User: What kind of surface does this minibinder cover? The target is a bacterial tyrosine specific protein phosphatase domain-containing protein.

Target sequence: MKRPLLLSLLLSLSSLMAISADRPAKWAVPMQLDGVPNLHMITGTLYRSAQPTGEGMKNLGKLGIKTVINLRAFHSDKDEIKGTDILNERLNVKTWHIEDEDVVKFLQIVRKKENGPFLVHCQHGADRTGVMSCMFRIIEEGWSKDDAIKEMTEGGYGFHPVWKNIIDYVNNADIAKIRKEVEKQSIQASNGGEN

Starting binder: MTEEQKEEIEDALIDFFEEMYEYDKEIAKIEDDDEYYEKKLELGKDVKEFKKIMKKAVKSYMKENGDYDEEEEKAEHDFIDALF

Computed backbone of the complex, before any changes:
Amino acid sequence: MKRPLLLSLLLSLSSLMAISADRPAKWAVPMQLDGVPNLHMITGTLYRSAQPTGEGMKNLGKLGIKTVINLRAFHSDKDEIKGTDILNERLNVKTWHIEDEDVVKFLQIVRKKENGPFLVHCQHGADRTGVMSCMFRIIEEGWSKDDAIKEMTEGGYGFHPVWKNIIDYVNNADIAKIRKEVEKQSIQASNGGEN
Amino acid sequence: MTEEQKEEIEDALIDFFEEMYEYDKEIAKIEDDDEYYEKKLELGKDVKEFKKIMKKAVKSYMKENGDYDEEEEKAEHDFIDALF
């Protein structure tokens, strides 16, 4: 009994360590929170997920999230966010057509550290959320395009390879131009209090 | 196309339809004629662009797999066009 049990435990620990060794430490950290599917921590102040439920929004508030950034083009969070003190930011991002302006607006929001921590989401937390997280890595953290694309596509978030336009966008993006636009403070746009 | 690739395209189509349907219901409530017209035109443009991206993805998958067939591509494109 002792030998078979000890061997089984050692094999289980080896498997767990192998899984841990395969995921780069800089990649967003998986989390579990009821009503917040596909939740990961990108940094201590930026989280990513699929569409939170109304319960999920309450649980995000308990986690300390101050701002939720909704990337969905056709869906408002107004019903889900009711009864919370969470700031509701909306960027109507089109999965089939990513623009520099989408990235600029997202980065300007997350740079307002007084409104953090932030959660960014779309429907599945994989494609629109993926490209915004990918561009955050490149512009705010200095990652190469190749490393950021690898996190987006291989990090277990569920990125859909059908969105070849997203990969093309990142590869063709003019990072210096986008960084310059982000630095032009978009105070008027962020003051809209949009839903 | 592989079954996984077909599922990805189908999932993207379903997701777009569900969101577009809810948005179109909100547009239908707009009383200002100019705002209504502008929102309907914008939605129509979004539908056309989304379909274009999906058609490109179908073609790309068929070529990557080495199973490109012009009649099959047309059938998939006709299916995509008929959904909305």

Model: It covers a patch made mostly of loops, with aromatic side chains at target F74, W96 and W163, nonpolar ones at P161 and V162, and positive charges such as K94 and K164. Two helices of the 84-residue binder lie across it. All structures and binding outcomes here are computed, with no experiment behind them.

User: Does D33->E in the binder favour binding or disfavour it?

Model: Neither, the prediction suggests. Position 33 is in the second helix, and neither aspartate nor the longer glutamate keeps in contact with the target. The starting design remains the current lead.

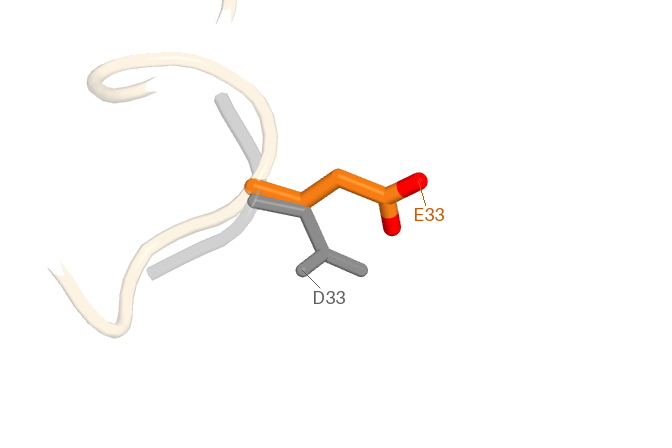
Binder swap D33->E, old side chain gray and new one orange; target residues would be blue, but none is close enough to draw. In every panel, a dashed line is a polar contact in that particular model; the text follows the consensus of the predictions, so the two can differ.

User: If the E49->K variant were made, would it lose grip on the target?

Model: Yes, its predicted grip loosens. Binder E49, in the second helix, rests against target W96 and H97 and hydrogen bonds to H97. Lysine keeps all of that, but farther along the helix, binder Y61 loses its packing against target V162 and K164. The charge reversal may shift how the helix sits, though the local contacts don't explain the loss. E49 stays.

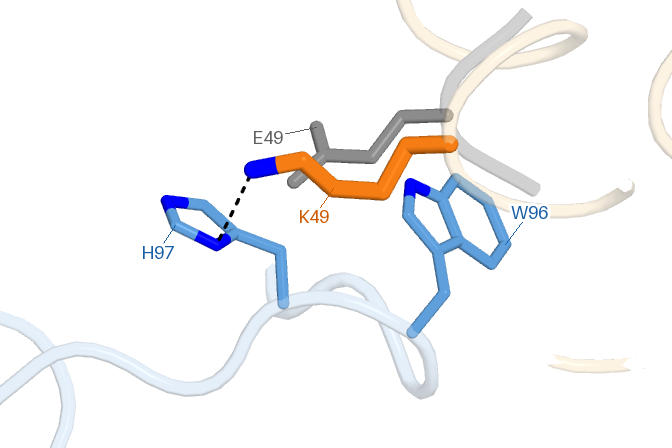
Binder swap E49->K, with target W96 and H97.

User: Real talk, is I53->M bad news for binding?

Model: No, the predicted news is neutral. Binder I53, in the second helix, touches target W163 and N165, and methionine also reaches W96. Meanwhile binder E49 loses its contacts with target W96 and H97, hydrogen bond included. The gain and losses may cancel, and the current lead keeps isoleucine.

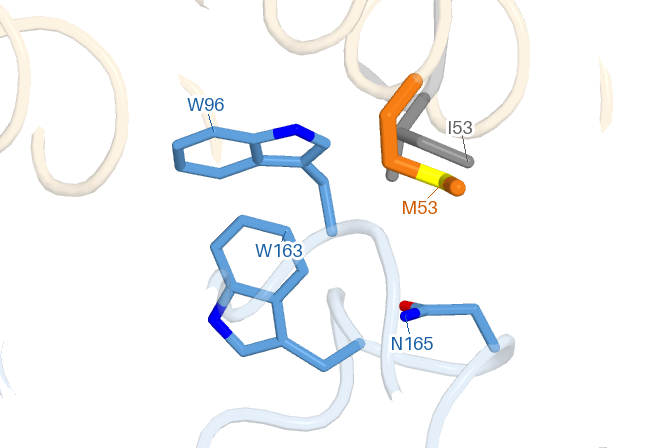
Binder swap I53->M, with target W96, W163 and N165.

User: Does K45->E help binding or hinder it?

Model: Neither, as modelled. This also reverses a charge on the second helix, but neither side chain has a lasting partner on the target. The swap is not carried forward.

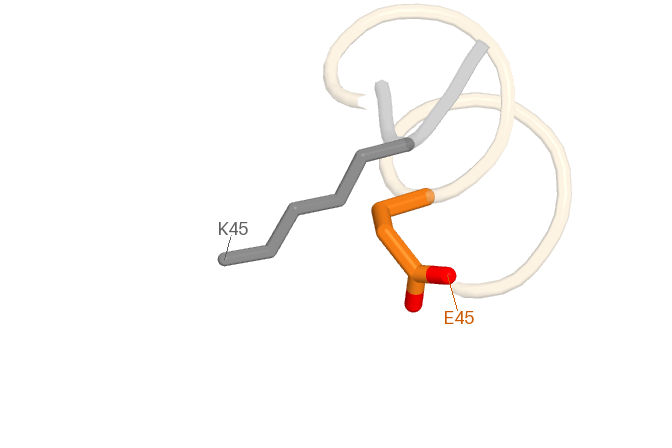
Binder swap K45->E, with no target residue near enough to draw.

User: Would the D46->Y variant lose its hold on the target?

Model: Its hold is predicted to loosen. Binder D46, in the second helix, lies against target K94 and W96 and forms a salt bridge with the lysine. Tyrosine still touches both, but a neutral ring cannot supply the charge pairing, which is a likely cause. Binder E49 also slips off target W96, and binder Y61 stops packing against target V162. D46 stays.

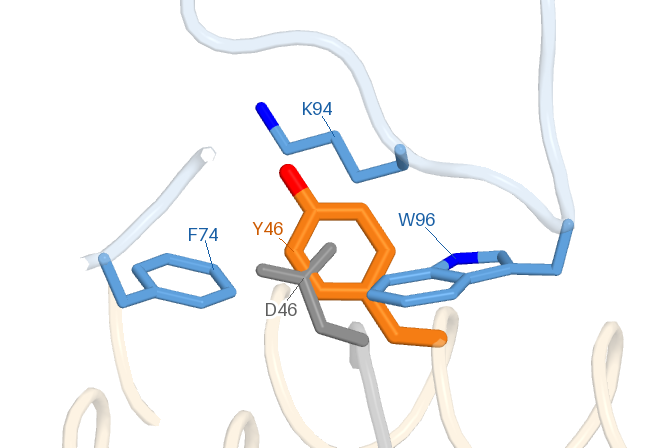
Binder swap D46->Y, with target F74, K94 and W96.

User: Is M54->A bad news for binding?

Model: Yes, predicted binding suffers. From the second helix, binder M54 lays a long nonpolar side chain against target V162 and W163. Alanine is probably too short to fill that space. The variant cannot be placed on the target with confidence, so its contacts are unknown. M54 stays.

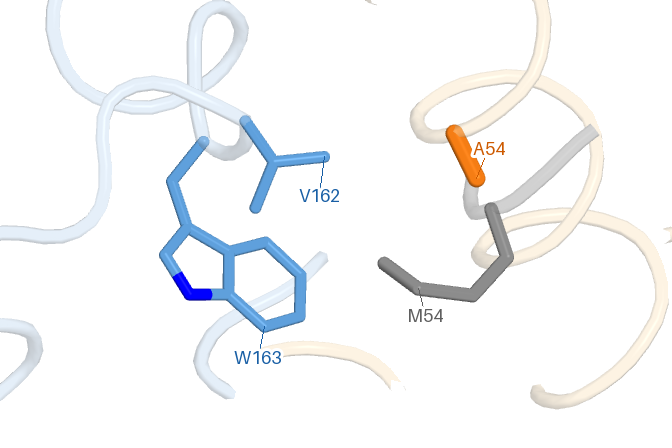
Binder swap M54->A, with target V162 and W163.

User: Does A57->W favour binding or disfavour it?

Model: It strongly disfavours it in the prediction. Binder A57, in the second helix, only grazes target V162, and with tryptophan no reliable bound arrangement emerges. A plausible reading is that the gap has room for a methyl group but not a double ring. Light contact need not mean spare space, and A57 stays.

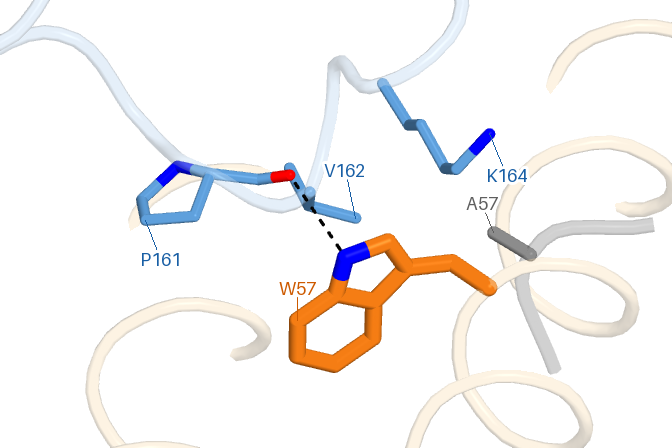
Binder swap A57->W, with target P161, V162 and K164.

User: If the Y61->W variant were made, would it lose grip?

Model: No, its predicted grip tightens. Binder Y61, late in the second helix, leans on target V162 and K164 and hydrogen bonds to the V162 backbone. Tryptophan gives up that bond but spreads over P161 as well. Elsewhere, binder E8 gains contact with target H160, while binder A12 leaves target W163. Broader coverage of the nonpolar proline and valine seems to outweigh the losses. This variant becomes the current lead.

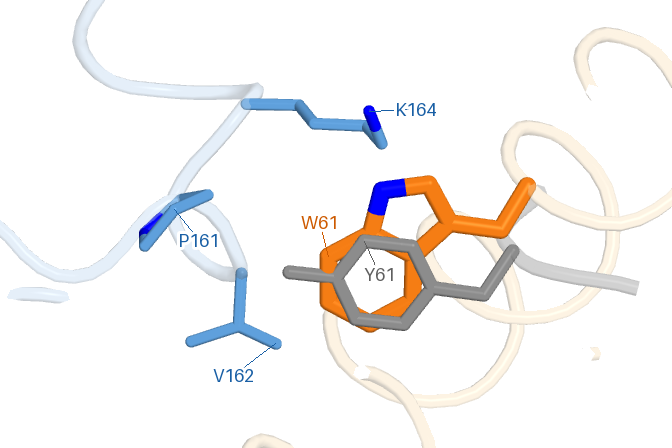
Binder swap Y61->W, with target P161, V162 and K164.

User: On that new lead, is K29->E bad news?

Model: No, computed binding is about the same. Position 29, at the end of the binder's first helix, makes no persistent target contact with either charge. The current lead keeps K29.

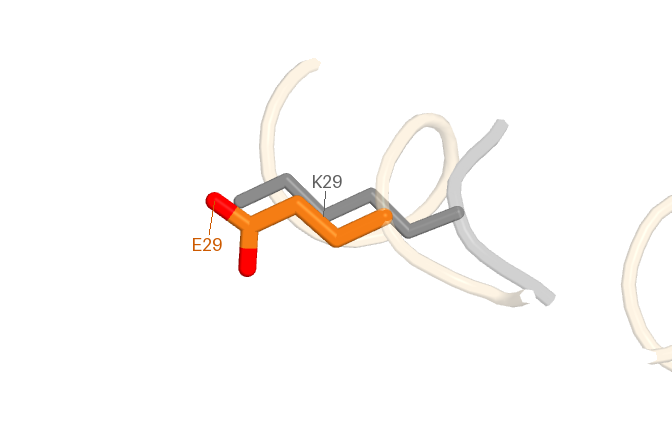
Binder swap K29->E, with no target residue near enough to draw.

User: Does I30->Y work for binding or against it?

Model: Neither, going by the prediction. Position 30 is in the loop between the two binder helices, and neither residue settles against the target. A salt bridge from binder E42 to target K94 disappears at no evident cost. The swap is left behind.

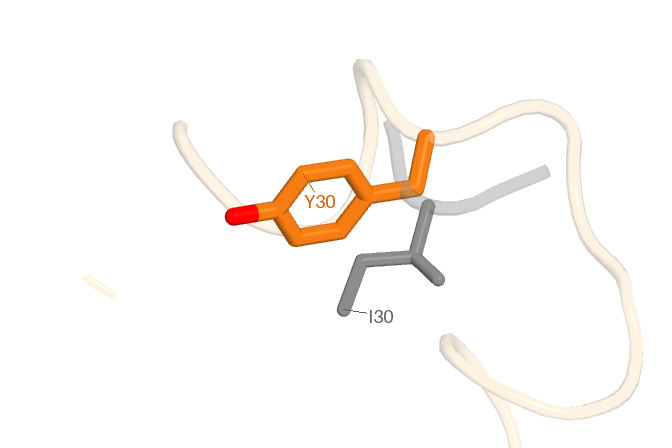
Binder swap I30->Y, with no target residue near enough to draw.

User: Would the I53->Y variant lose grip on the target?

Model: No, its predicted grip tightens greatly. In the current lead, binder I53 touches target W96, W163 and N165. Tyrosine keeps those contacts and adds hydrogen bonds to N165 and to the backbone of target V162 and K164. Binder M20 also meets target F74. In exchange, binder D15 loses its packing against target H124, and salt bridges break between binder E19 and target R128 and between binder E42 and target K94.

Tyrosine probably suits this spot because its ring can nestle against the tryptophans while its hydroxyl reaches polar groups. Methionine, on the earlier lead, touches the same residues without those bonds and brings no gain. This variant becomes the current lead, carrying I53->Y + Y61->W.

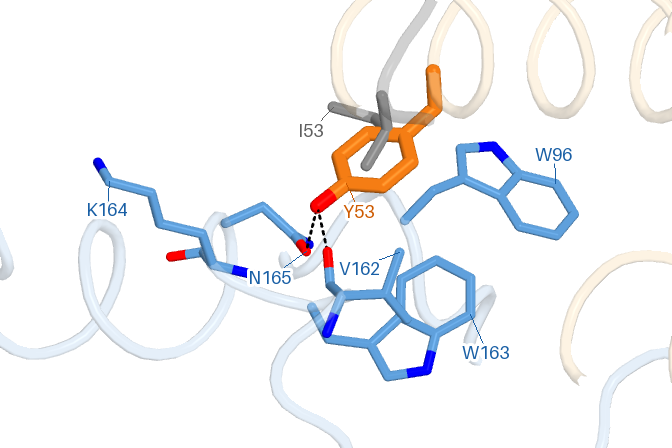
Binder swap I53->Y, with target W96, V162, W163, K164 and N165.

User: Frankly, is Y23->Q bad news for binding?

Model: Yes, binding is expected to suffer. Binder Y23, in the first helix, sits against target F74. Glutamine still reaches that ring, but binder M20 loses touch with it. A polar amide is probably a poorer partner for phenylalanine than another aromatic ring. Y23 stays.

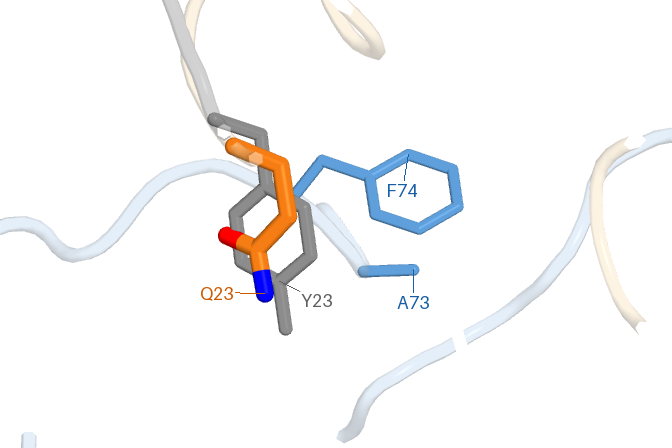
Binder swap Y23->Q, with target A73 and F74.

User: And does Y23->L favour binding or disfavour it?

Model: It disfavours it, as modelled. Leucine also touches target F74, and again binder M20 loses that contact, although binder D15 regains its packing against target H124. Since a polar and a nonpolar replacement both fall short, tyrosine's size or flat ring seems to matter more than hydrophobicity alone. The current lead is unchanged.

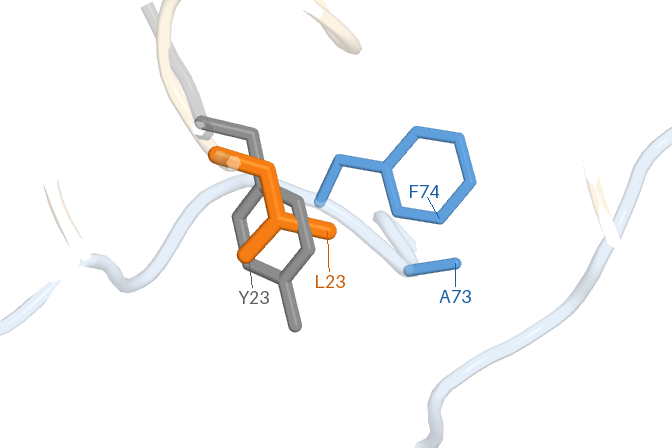
Binder swap Y23->L, with target A73 and F74.

User: If the Y53->K variant were made, would its grip weaken?

Model: Yes, its predicted grip loosens sharply. Lysine still lies against target W96 and N165, but loses W163 and the tyrosine's hydrogen bonds to V162, K164 and N165. Other contacts appear: binder E19 pairs with target R128, binder D46 touches target W96, and binder E49 hydrogen bonds to target H97. They do not make up the difference, which supports the idea that the ring and hydroxyl anchor this region. Y53 stays.

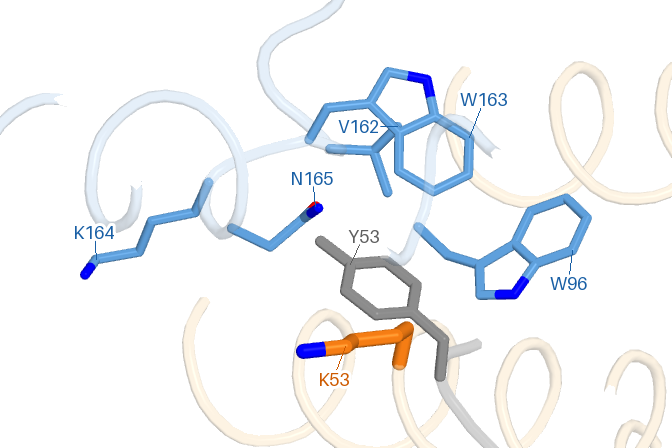
Binder swap Y53->K, with target W96, V162, W163, K164 and N165.

User: Is L41->K bad news for binding?

Model: No, it's neutral news in the prediction. Neither residue at this second-helix position engages the target consistently. Nearby, binder L43 picks up contact with target F74 to no clear benefit, and the swap is not kept.

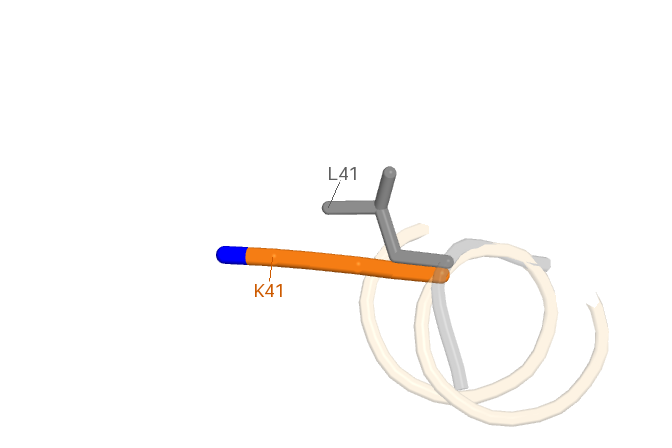
Binder swap L41->K, with no target residue near enough to draw.

User: Which design comes out best overall?

Model: The one carrying I53->Y + Y61->W. Its predicted binding is far better than the starting design's, and its interface is modelled with confidence.

Final binder: MTEEQKEEIEDALIDFFEEMYEYDKEIAKIEDDDEYYEKKLELGKDVKEFKKYMKKAVKSWMKENGDYDEEEEKAEHDFIDALF

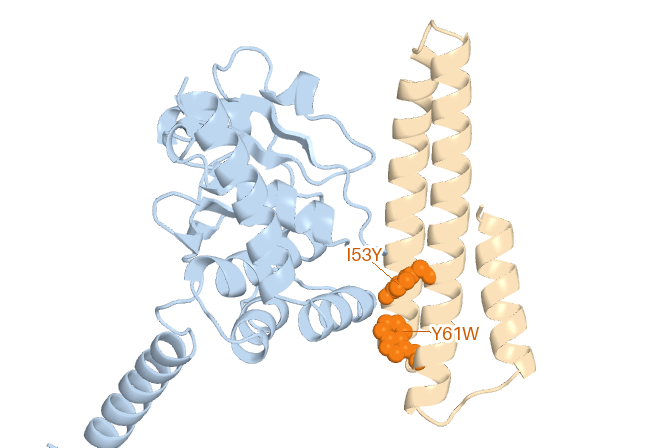
The final complex, target pale blue and binder pale orange, with the side chains from I53->Y + Y61->W as orange spheres.

User: So what does this target want from a binder?

Model: The predictions favour aromatic side chains fitted to its loops. Tyrosine at binder 53 brings the largest gain, meeting target W96 and W163 while hydrogen bonding to V162, K164 and N165. Tryptophan at binder 61 covers target P161 and V162, and tyrosine at binder 23 suits target F74 better than glutamine or leucine does.

They also favour a long nonpolar side chain at binder 54 against target V162, an acid at binder 46 to pair with target K94, and glutamate over lysine at binder 49. Binder E8, D15, F16, E19, M20 and F50 complete the interface, though no swap tests them directly.

The changes to avoid are tryptophan's bulk at binder 57, shrinking 54 to alanine, removing the charge at 46, losing the ring at 23, and lysine at 49 or 53. The swaps at binder 29, 30, 33, 41 and 45, which lack lasting target contact, leave predicted binding about where it is.